# Shaping a nanobody against a Nitrospira DUF2489 protein

We begin with a 116-residue nanobody that sits against a largely helical patch of its target, a DUF2489 domain-containing protein from Nitrospira.

Target: MSLPDIIKARKLAELRTVATAMIEDRMHLVEGTRKINRLRFEIDEPGHEVFNAIIAFEDDTEAFPIGKLRAEYEPNHLKRLDDKMNKLIDDCKPDILAACQEILRTFPKGGEV

Starting nanobody: EVQLVESGGGLVQAGGSLGLSCSASGLIFSDYHMGWYRQAPGKQREFVARILTSGMEFYADTVKGRFTISRDNAKNTVYLQMNSLKPEDTAVYYCSSLYRYTKFYWGQGTLVTVSS

In silico complex, binder last:
Amino acid sequence: MSLPDIIKARKLAELRTVATAMIEDRMHLVEGTRKINRLRFEIDEPGHEVFNAIIAFEDDTEAFPIGKLRAEYEPNHLKRLDDKMNKLIDDCKPDILAACQEILRTFPKGGEV
Amino acid sequence: EVQLVESGGGLVQAGGSLGLSCSASGLIFSDYHMGWYRQAPGKQREFVARILTSGMEFYADTVKGRFTISRDNAKNTVYLQMNSLKPEDTAVYYCSSLYRYTKFYWGQGTLVTVSS
């Protein structure tokens, strides 16, 4: 297997790990979406239709702070952003998790098809 | 079949305003998130704004405070009001519809040119 094939296989495994963590509620939806949005380029499939839901959700959630960045926000402003983010997540979570399931079906483990 | 038809594009001076509209047919409009994307020559298509079925609005950072998205479900129409226009807003503007977070549909685009 060539070096590019080895790197792609590692990124495909990372993609499956992130999608699975989102499905299993072990990763925040916005965090996972941002990771998948990066990974689709790294596996050389940036335009694959399976990512359409992820792309749209990343566009809509781009402004929400997650992780360490949250410490930089004024508390009342952060609460307003969180309220909006959590309402969006509640409305769309089934669709995003369904997209994660389709990702796993499209890029299956062990049989890199 | 889903059809999205944009209108309102044209030439406008920097600092000016322009209103776009998009008429939708072949869908139950109230079930669709509606949005606007744009593509400048030689660049990738980029997100501008989306208004959800719930009425929640989202904007790209580059247009926040200057652009306003709205919808009229009775007229099957989504609008984009563009104020304080800049030359870098010059692009073909595409209406989009999104059934839940699953399927995109696209219009043909309307050209907006902002001259200095």

Numbering runs sequentially along each chain, with no antibody scheme. None of these binders has been made or tested; every structure and binding effect is a prediction.

The nanobody's CDR2 reaches the target's Asp60, Phe64, Lys84, Lys87 and Leu88. From CDR3, Tyr101 lies among hydrophobic target residues and hydrogen-bonds to Asp60, while framework residues Tyr37 and Phe47 meet the target's Asp59. We compare each candidate with the parent, the best design so far.

## 1. Isoleucine at 56

First comes isoleucine in place of the binder's Met56, a CDR2 residue resting against the target's Lys84 and Lys87. The modelled interaction gets much weaker, and no reliable pose emerges. Isoleucine branches close to the backbone and may fit these surroundings less easily than flexible methionine.

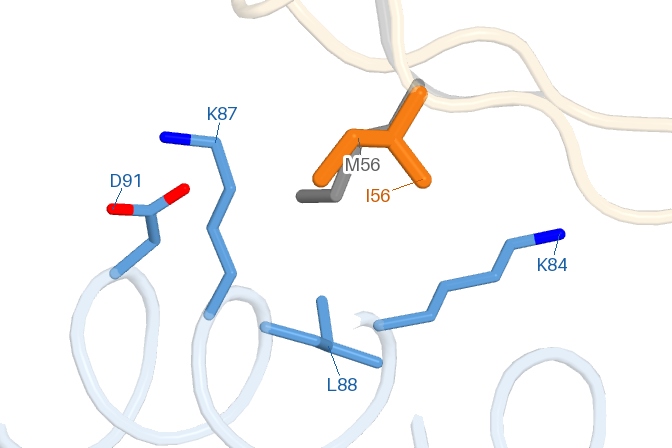
Isoleucine in place of Met56 near target Lys84, Lys87 and Leu88, with the old side chain gray, the new one orange and target residues blue. Only one of the repeated predictions is pictured each time, with dashes for its possible hydrogen bonds; the discussion ignores those that don't recur across predictions.

## 2. Glycine at 100

In CDR3, we put glycine in place of Arg100, which only grazes the target's Asp95. This is predicted to strengthen binding, and the candidate becomes the parent. Glycine also just grazes Asp95, so the contacts don't explain the gain.

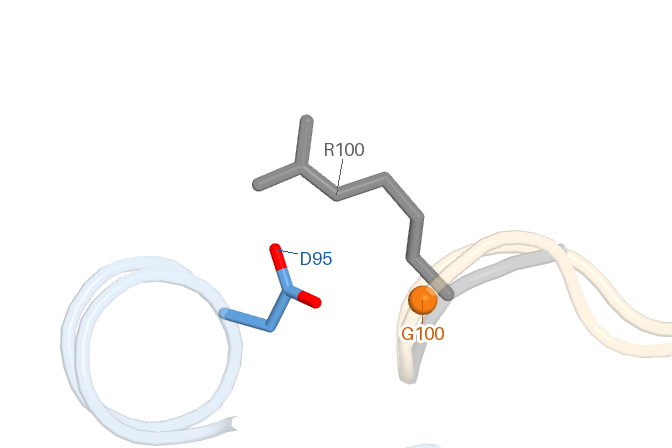
Glycine in place of Arg100, beside target Asp95.

## 3. Isoleucine at 56, with Gly100

The new parent receives isoleucine in place of Met56, which now leans on the target's Lys87 and Leu88. Predicted binding weakens sharply, again without a dependable pose. Evidently Gly100 does not make room for this substitution.

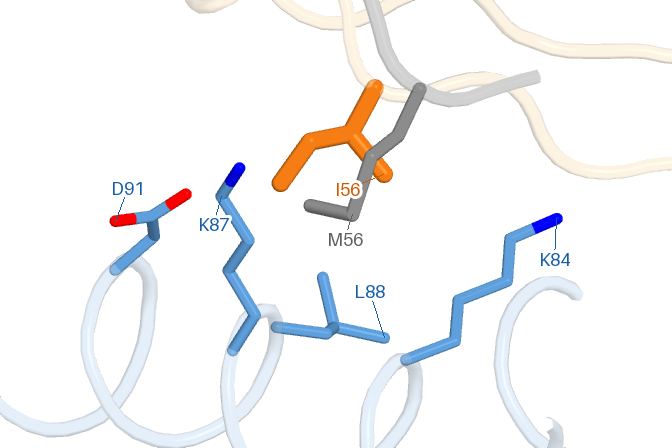
Isoleucine in place of Met56, near target Lys84, Lys87, Leu88 and Asp91.

## 4. Glutamate at 101

Next is glutamate in place of Tyr101. The tyrosine contacts the target's Ala56, Phe57, Asp60, Cys92 and Ile96, hydrogen-bonds to Asp60, and makes a backbone hydrogen bond with Asp95. The substitution is predicted to weaken binding greatly, leaving the pose uncertain. A negative charge probably suits neither the hydrophobic surface nor the two aspartates.

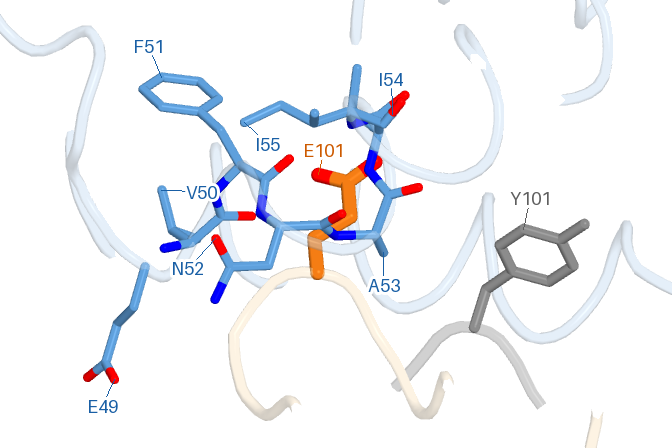
Glutamate in place of Tyr101, overlaid on the parent's pose, with target residues Glu49 through Ile55.

## 5. Positions 50, 101 and 102

This candidate has tyrosine in place of Arg50, phenylalanine in place of Tyr101 and proline in place of Thr102. In the parent, Arg50 of CDR2 forms a salt bridge with the target's Asp60, Tyr101 hydrogen-bonds to that same aspartate, and Thr102 rests on Asp95. The modelled interaction gets far weaker, with no trustworthy pose. Losing both polar partners of Asp60 is a plausible cause, though proline could also distort CDR3.

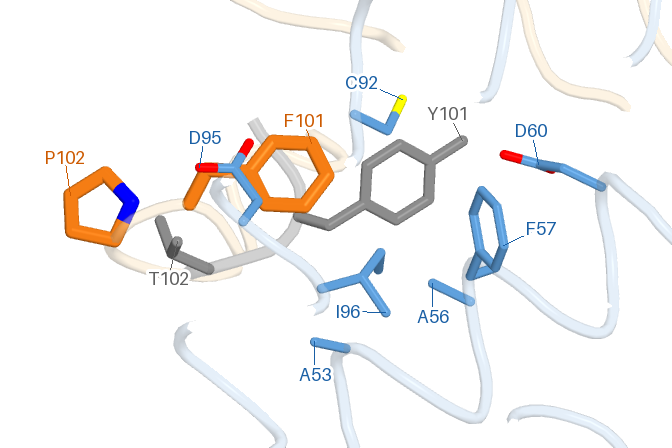
Phenylalanine in place of Tyr101 and proline in place of Thr102, overlaid on the parent's pose near target Phe57, Asp60 and Asp95.

## 6. Histidine at 50

Now we try histidine in place of Arg50, the salt-bridge partner of the target's Asp60. Binding is predicted to weaken severely, and the binder cannot be placed with confidence. Histidine is shorter and mostly neutral, so it likely cannot sustain the bridge.

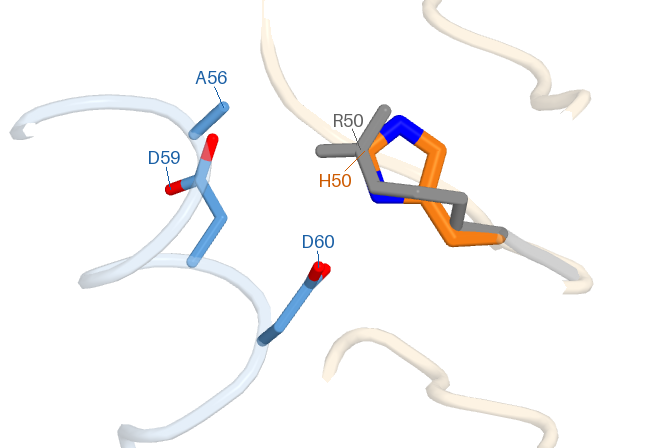
Histidine in place of Arg50, overlaid on the parent's pose near target Asp59 and Asp60.

## 7. Isoleucine at 58

Further along CDR2 comes isoleucine in place of Phe58, whose ring contacts the target's Asp60, Phe64, Lys84 and Leu88. The modelled interaction is essentially unchanged, so the parent stays. Isoleucine keeps only Asp60 and Leu88, but the binder's Asp61 is no longer close to the like-charged target Glu62. Less packing and less repulsion may cancel out.

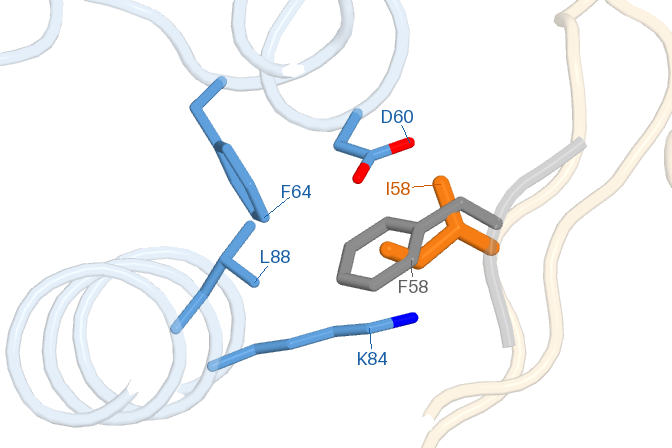
Isoleucine in place of Phe58, among target Asp60, Phe64, Lys84 and Leu88.

## 8. Glycine at 58

What about glycine in place of Phe58, whose ring spans those same four target residues? This is predicted to weaken binding drastically, and no clear pose remains. Removing the side chain presumably leaves a gap over the target's Leu88.

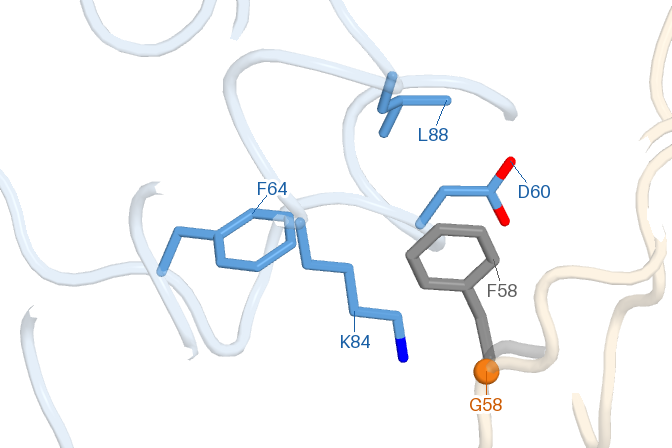
Glycine in place of Phe58, overlaid on the parent's pose near target Phe64 and Leu88.

## 9. Asparagine at 50

We return to the salt bridge with target Asp60, putting asparagine in place of Arg50. The modelled interaction becomes much weaker and the pose unreliable. Asparagine can donate hydrogen bonds, but as with histidine, arginine's reach and charge seem to be what is missing.

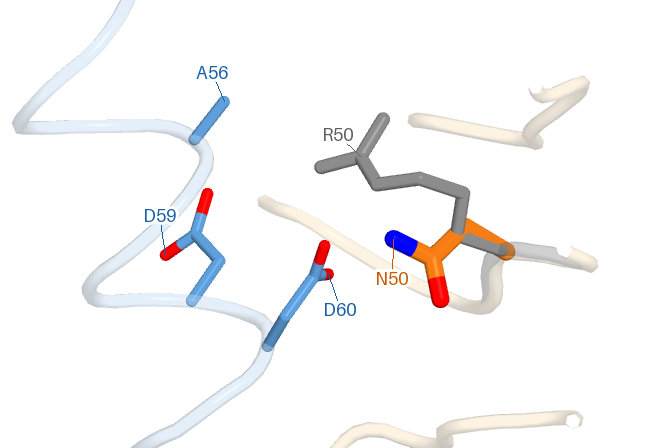
Asparagine in place of Arg50, overlaid on the parent's pose near target Asp59 and Asp60.

## 10. Leucine at 58

Here we have leucine in place of Phe58, which touches the target's Asp60, Phe64, Lys84 and Leu88. The modelled interaction gets stronger, making this our parent. Leucine contacts Asp60 and Leu88, just as isoleucine did, so its advantage may lie in shape, with the branch one carbon farther from the backbone.

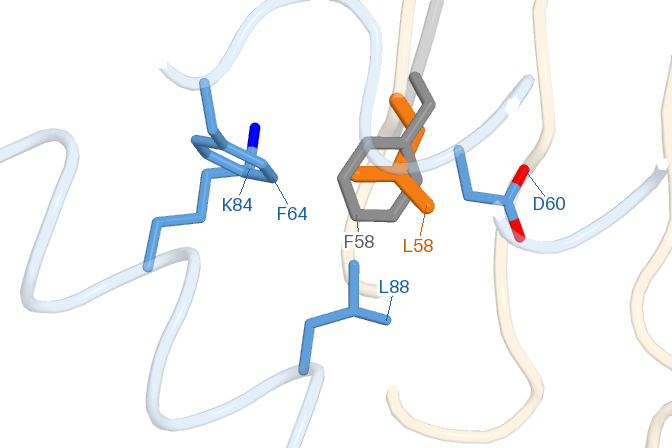
Leucine in place of Phe58, among target Asp60, Phe64, Lys84 and Leu88.

## 11. Positions 28, 54 and 56

We combine threonine in place of Ile28, asparagine in place of Ser54 and isoleucine in place of Met56. Ile28, in CDR1, has no lasting target contact. In CDR2, Ser54 brushes the target's Asp91, and Met56 covers Lys84, Lys87 and Leu88. The combination is predicted to weaken binding. Thr28 stays off the interface, Asn54 skims Lys87 and Asp91, and Ile56 holds only Lys87. That reduced packing may be responsible, though we cannot separate the three substitutions.

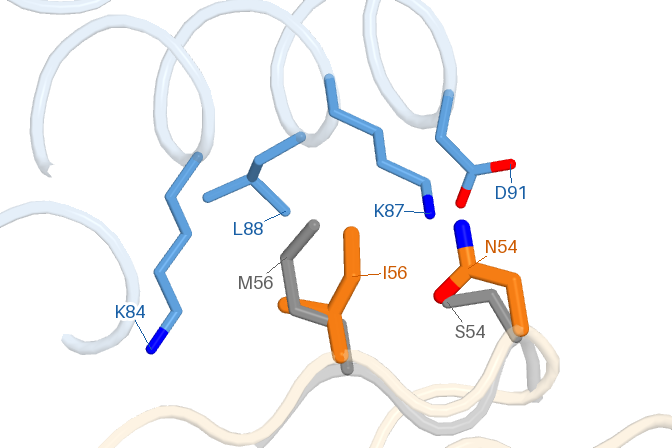
Isoleucine in place of Met56 and asparagine in place of Ser54, near target Lys87 and Asp91.

## 12. Positions 52, 58 and 100

This candidate carries phenylalanine in place of Leu52, phenylalanine in place of Leu58 and leucine in place of Gly100. Leu52, in CDR2, lightly touches the target's Asp60 and Leu88, Leu58 presses on both, and Gly100 grazes Asp95. Predicted binding weakens greatly, with no settled pose. Two rings might crowd each other near Leu88, but no single substitution can be blamed.

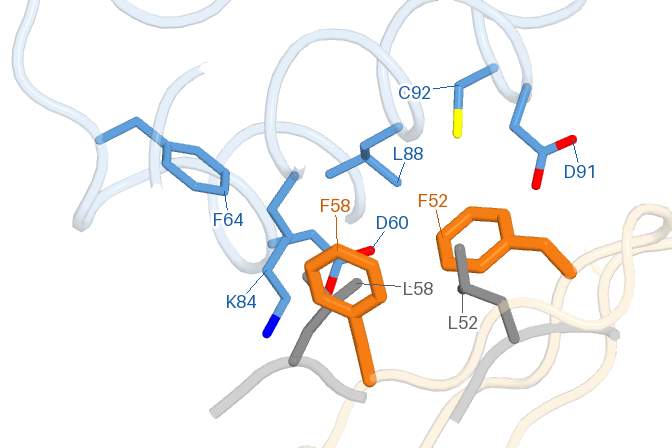
Phenylalanines in place of Leu52 and Leu58, near target Asp60, Phe64 and Leu88.

## 13. Positions 52, 56 and 100

Now take isoleucine in place of Leu52, isoleucine in place of Met56 and arginine in place of Gly100. In the parent, Leu52 skims the target's Asp60 and Leu88, Met56 covers Lys84, Lys87 and Leu88, and Gly100 scarcely reaches Asp95. Together these are predicted to strengthen binding, and all three carry forward.

Ile52 packs against Leu88, Ile56 keeps all of methionine's partners, and Arg100 forms a salt bridge with Asp95. The binder's Ser54 also gains a hydrogen bond to Asp91, and Tyr101 now packs against Asp95. The credit belongs to the set. Ile56 and Arg100 each fared worse earlier, so their value seems to depend on the rest of the binder.

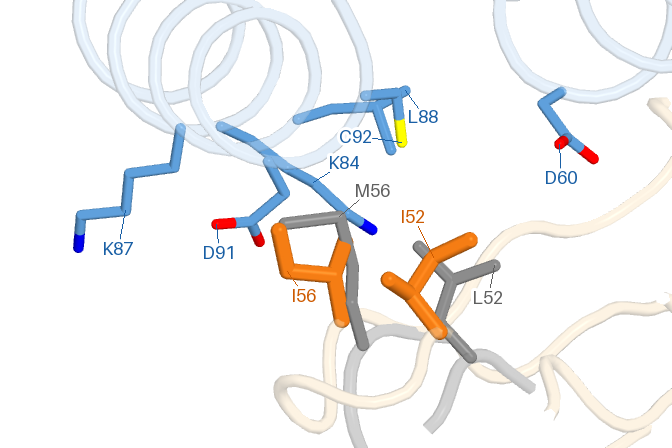
Isoleucines in place of Leu52 and Met56, near target Lys84, Lys87 and Leu88.

## 14. Positions 54, 58 and 100

We try arginine in place of Ser54, glutamate in place of Leu58 and tryptophan in place of Arg100. Ser54 hydrogen-bonds to the target's Asp91, Leu58 contacts Asp60, Phe64 and Leu88, and Arg100 pairs with Asp95. The modelled interaction gets far weaker, and the pose is in doubt. Glutamate beside Asp60 could be repulsive, though two polar links are disturbed as well.

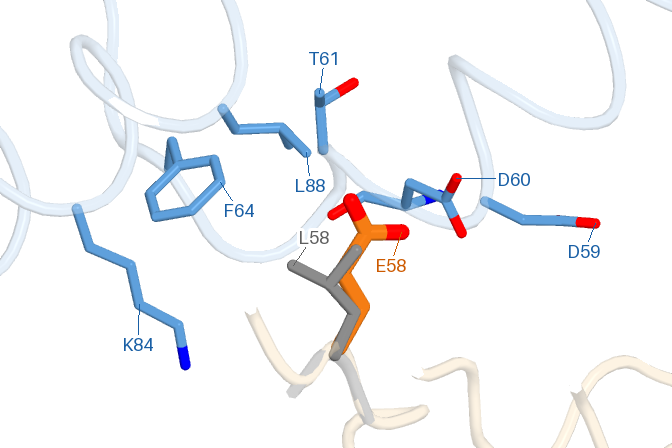
Glutamate in place of Leu58, overlaid on the parent's pose near target Asp60, Phe64 and Leu88.

## 15. Leucine at 56

Next comes leucine in place of Ile56, which lies across the target's Lys84, Lys87 and Leu88. Predicted binding holds about level, and we keep the parent. Leucine meets the same three residues, suggesting that either isomer can cover Leu88 and the lysines' hydrocarbon stems here.

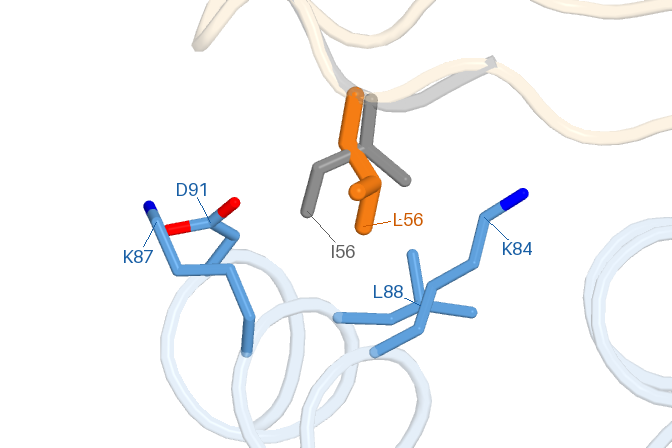
Leucine in place of Ile56, against target Lys84, Lys87 and Leu88.

## 16. Tyrosine at 100

Consider tyrosine in place of Arg100, which forms a salt bridge with the target's Asp95. This substitution is predicted to weaken binding. Tyrosine still lies against Asp95, but the bridge is gone, so the charge probably matters in this parent.

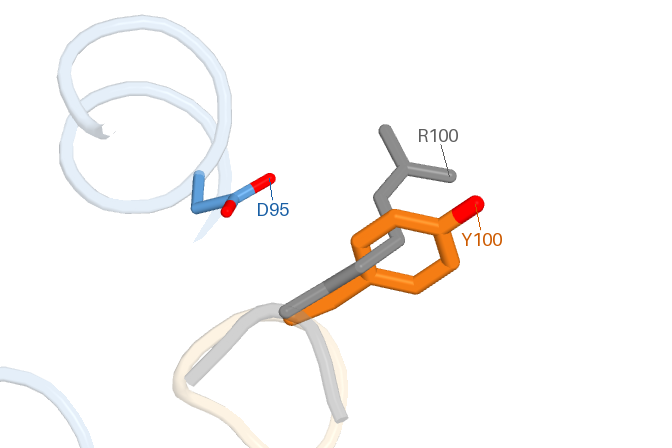
Tyrosine in place of Arg100, beside target Asp95.

## 17. Positions 100, 101 and 104

Within CDR3, we put tyrosine in place of Arg100, isoleucine in place of Tyr101 and tyrosine in place of Phe104. Arg100 pairs with the target's Asp95, Tyr101 spreads over a broad patch and hydrogen-bonds to Asp60, and Phe104 touches Ala56. The modelled interaction gets much weaker, without a credible pose. Tyr100 alone cost less, so the other substitutions likely add to the loss, with the removal of Tyr101 the main suspect.

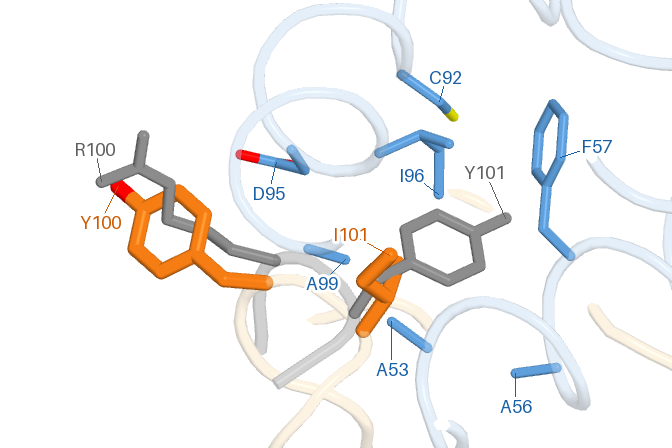
Tyrosine in place of Arg100 and isoleucine in place of Tyr101, overlaid on the parent's pose near target Phe57, Asp95 and Ile96.

## What this target wants

The best design is candidate 13, which differs from the start by Ile52, Ile56 and Leu58. Its interface is confidently modelled, and its predicted binding is far stronger.

Final nanobody: EVQLVESGGGLVQAGGSLGLSCSASGLIFSDYHMGWYRQAPGKQREFVARIITSGIELYADTVKGRFTISRDNAKNTVYLQMNSLKPEDTAVYYCSSLYRYTKFYWGQGTLVTVSS

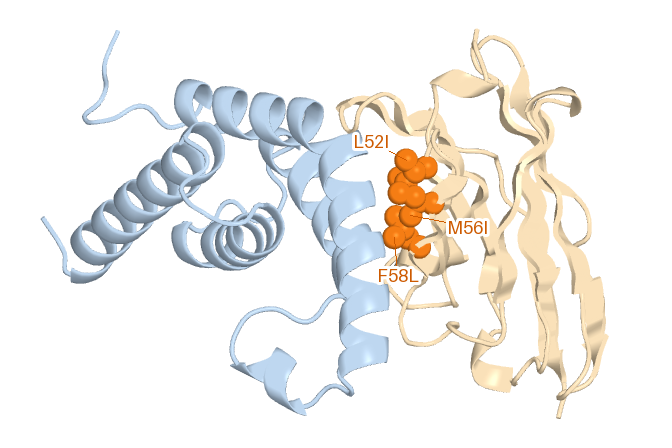
The whole final complex, with the target pale blue, the binder pale orange and side chains that differ from the start as orange spheres.

The predictions favor two anchors on the target's Asp60: a long, positive side chain at binder position 50, and tyrosine at 101, whose ring also covers Ala53, Ala56, Phe57, Cys92 and Ile96. Every candidate that replaces either loses its pose.

Around the target's Leu88, they favor medium-sized aliphatic side chains: isoleucine at 52, isoleucine or leucine at 56, and leucine at 58. In that setting, the binder's Ser54 hydrogen-bonds to Asp91, and Arg100 offers Asp95 a useful positive charge.

They disfavor glutamate at 101, glycine at 58, and short, neutral side chains at 50. They also caution against judging a substitution apart from its neighbors, since isoleucine at 56 succeeds only as part of a combination.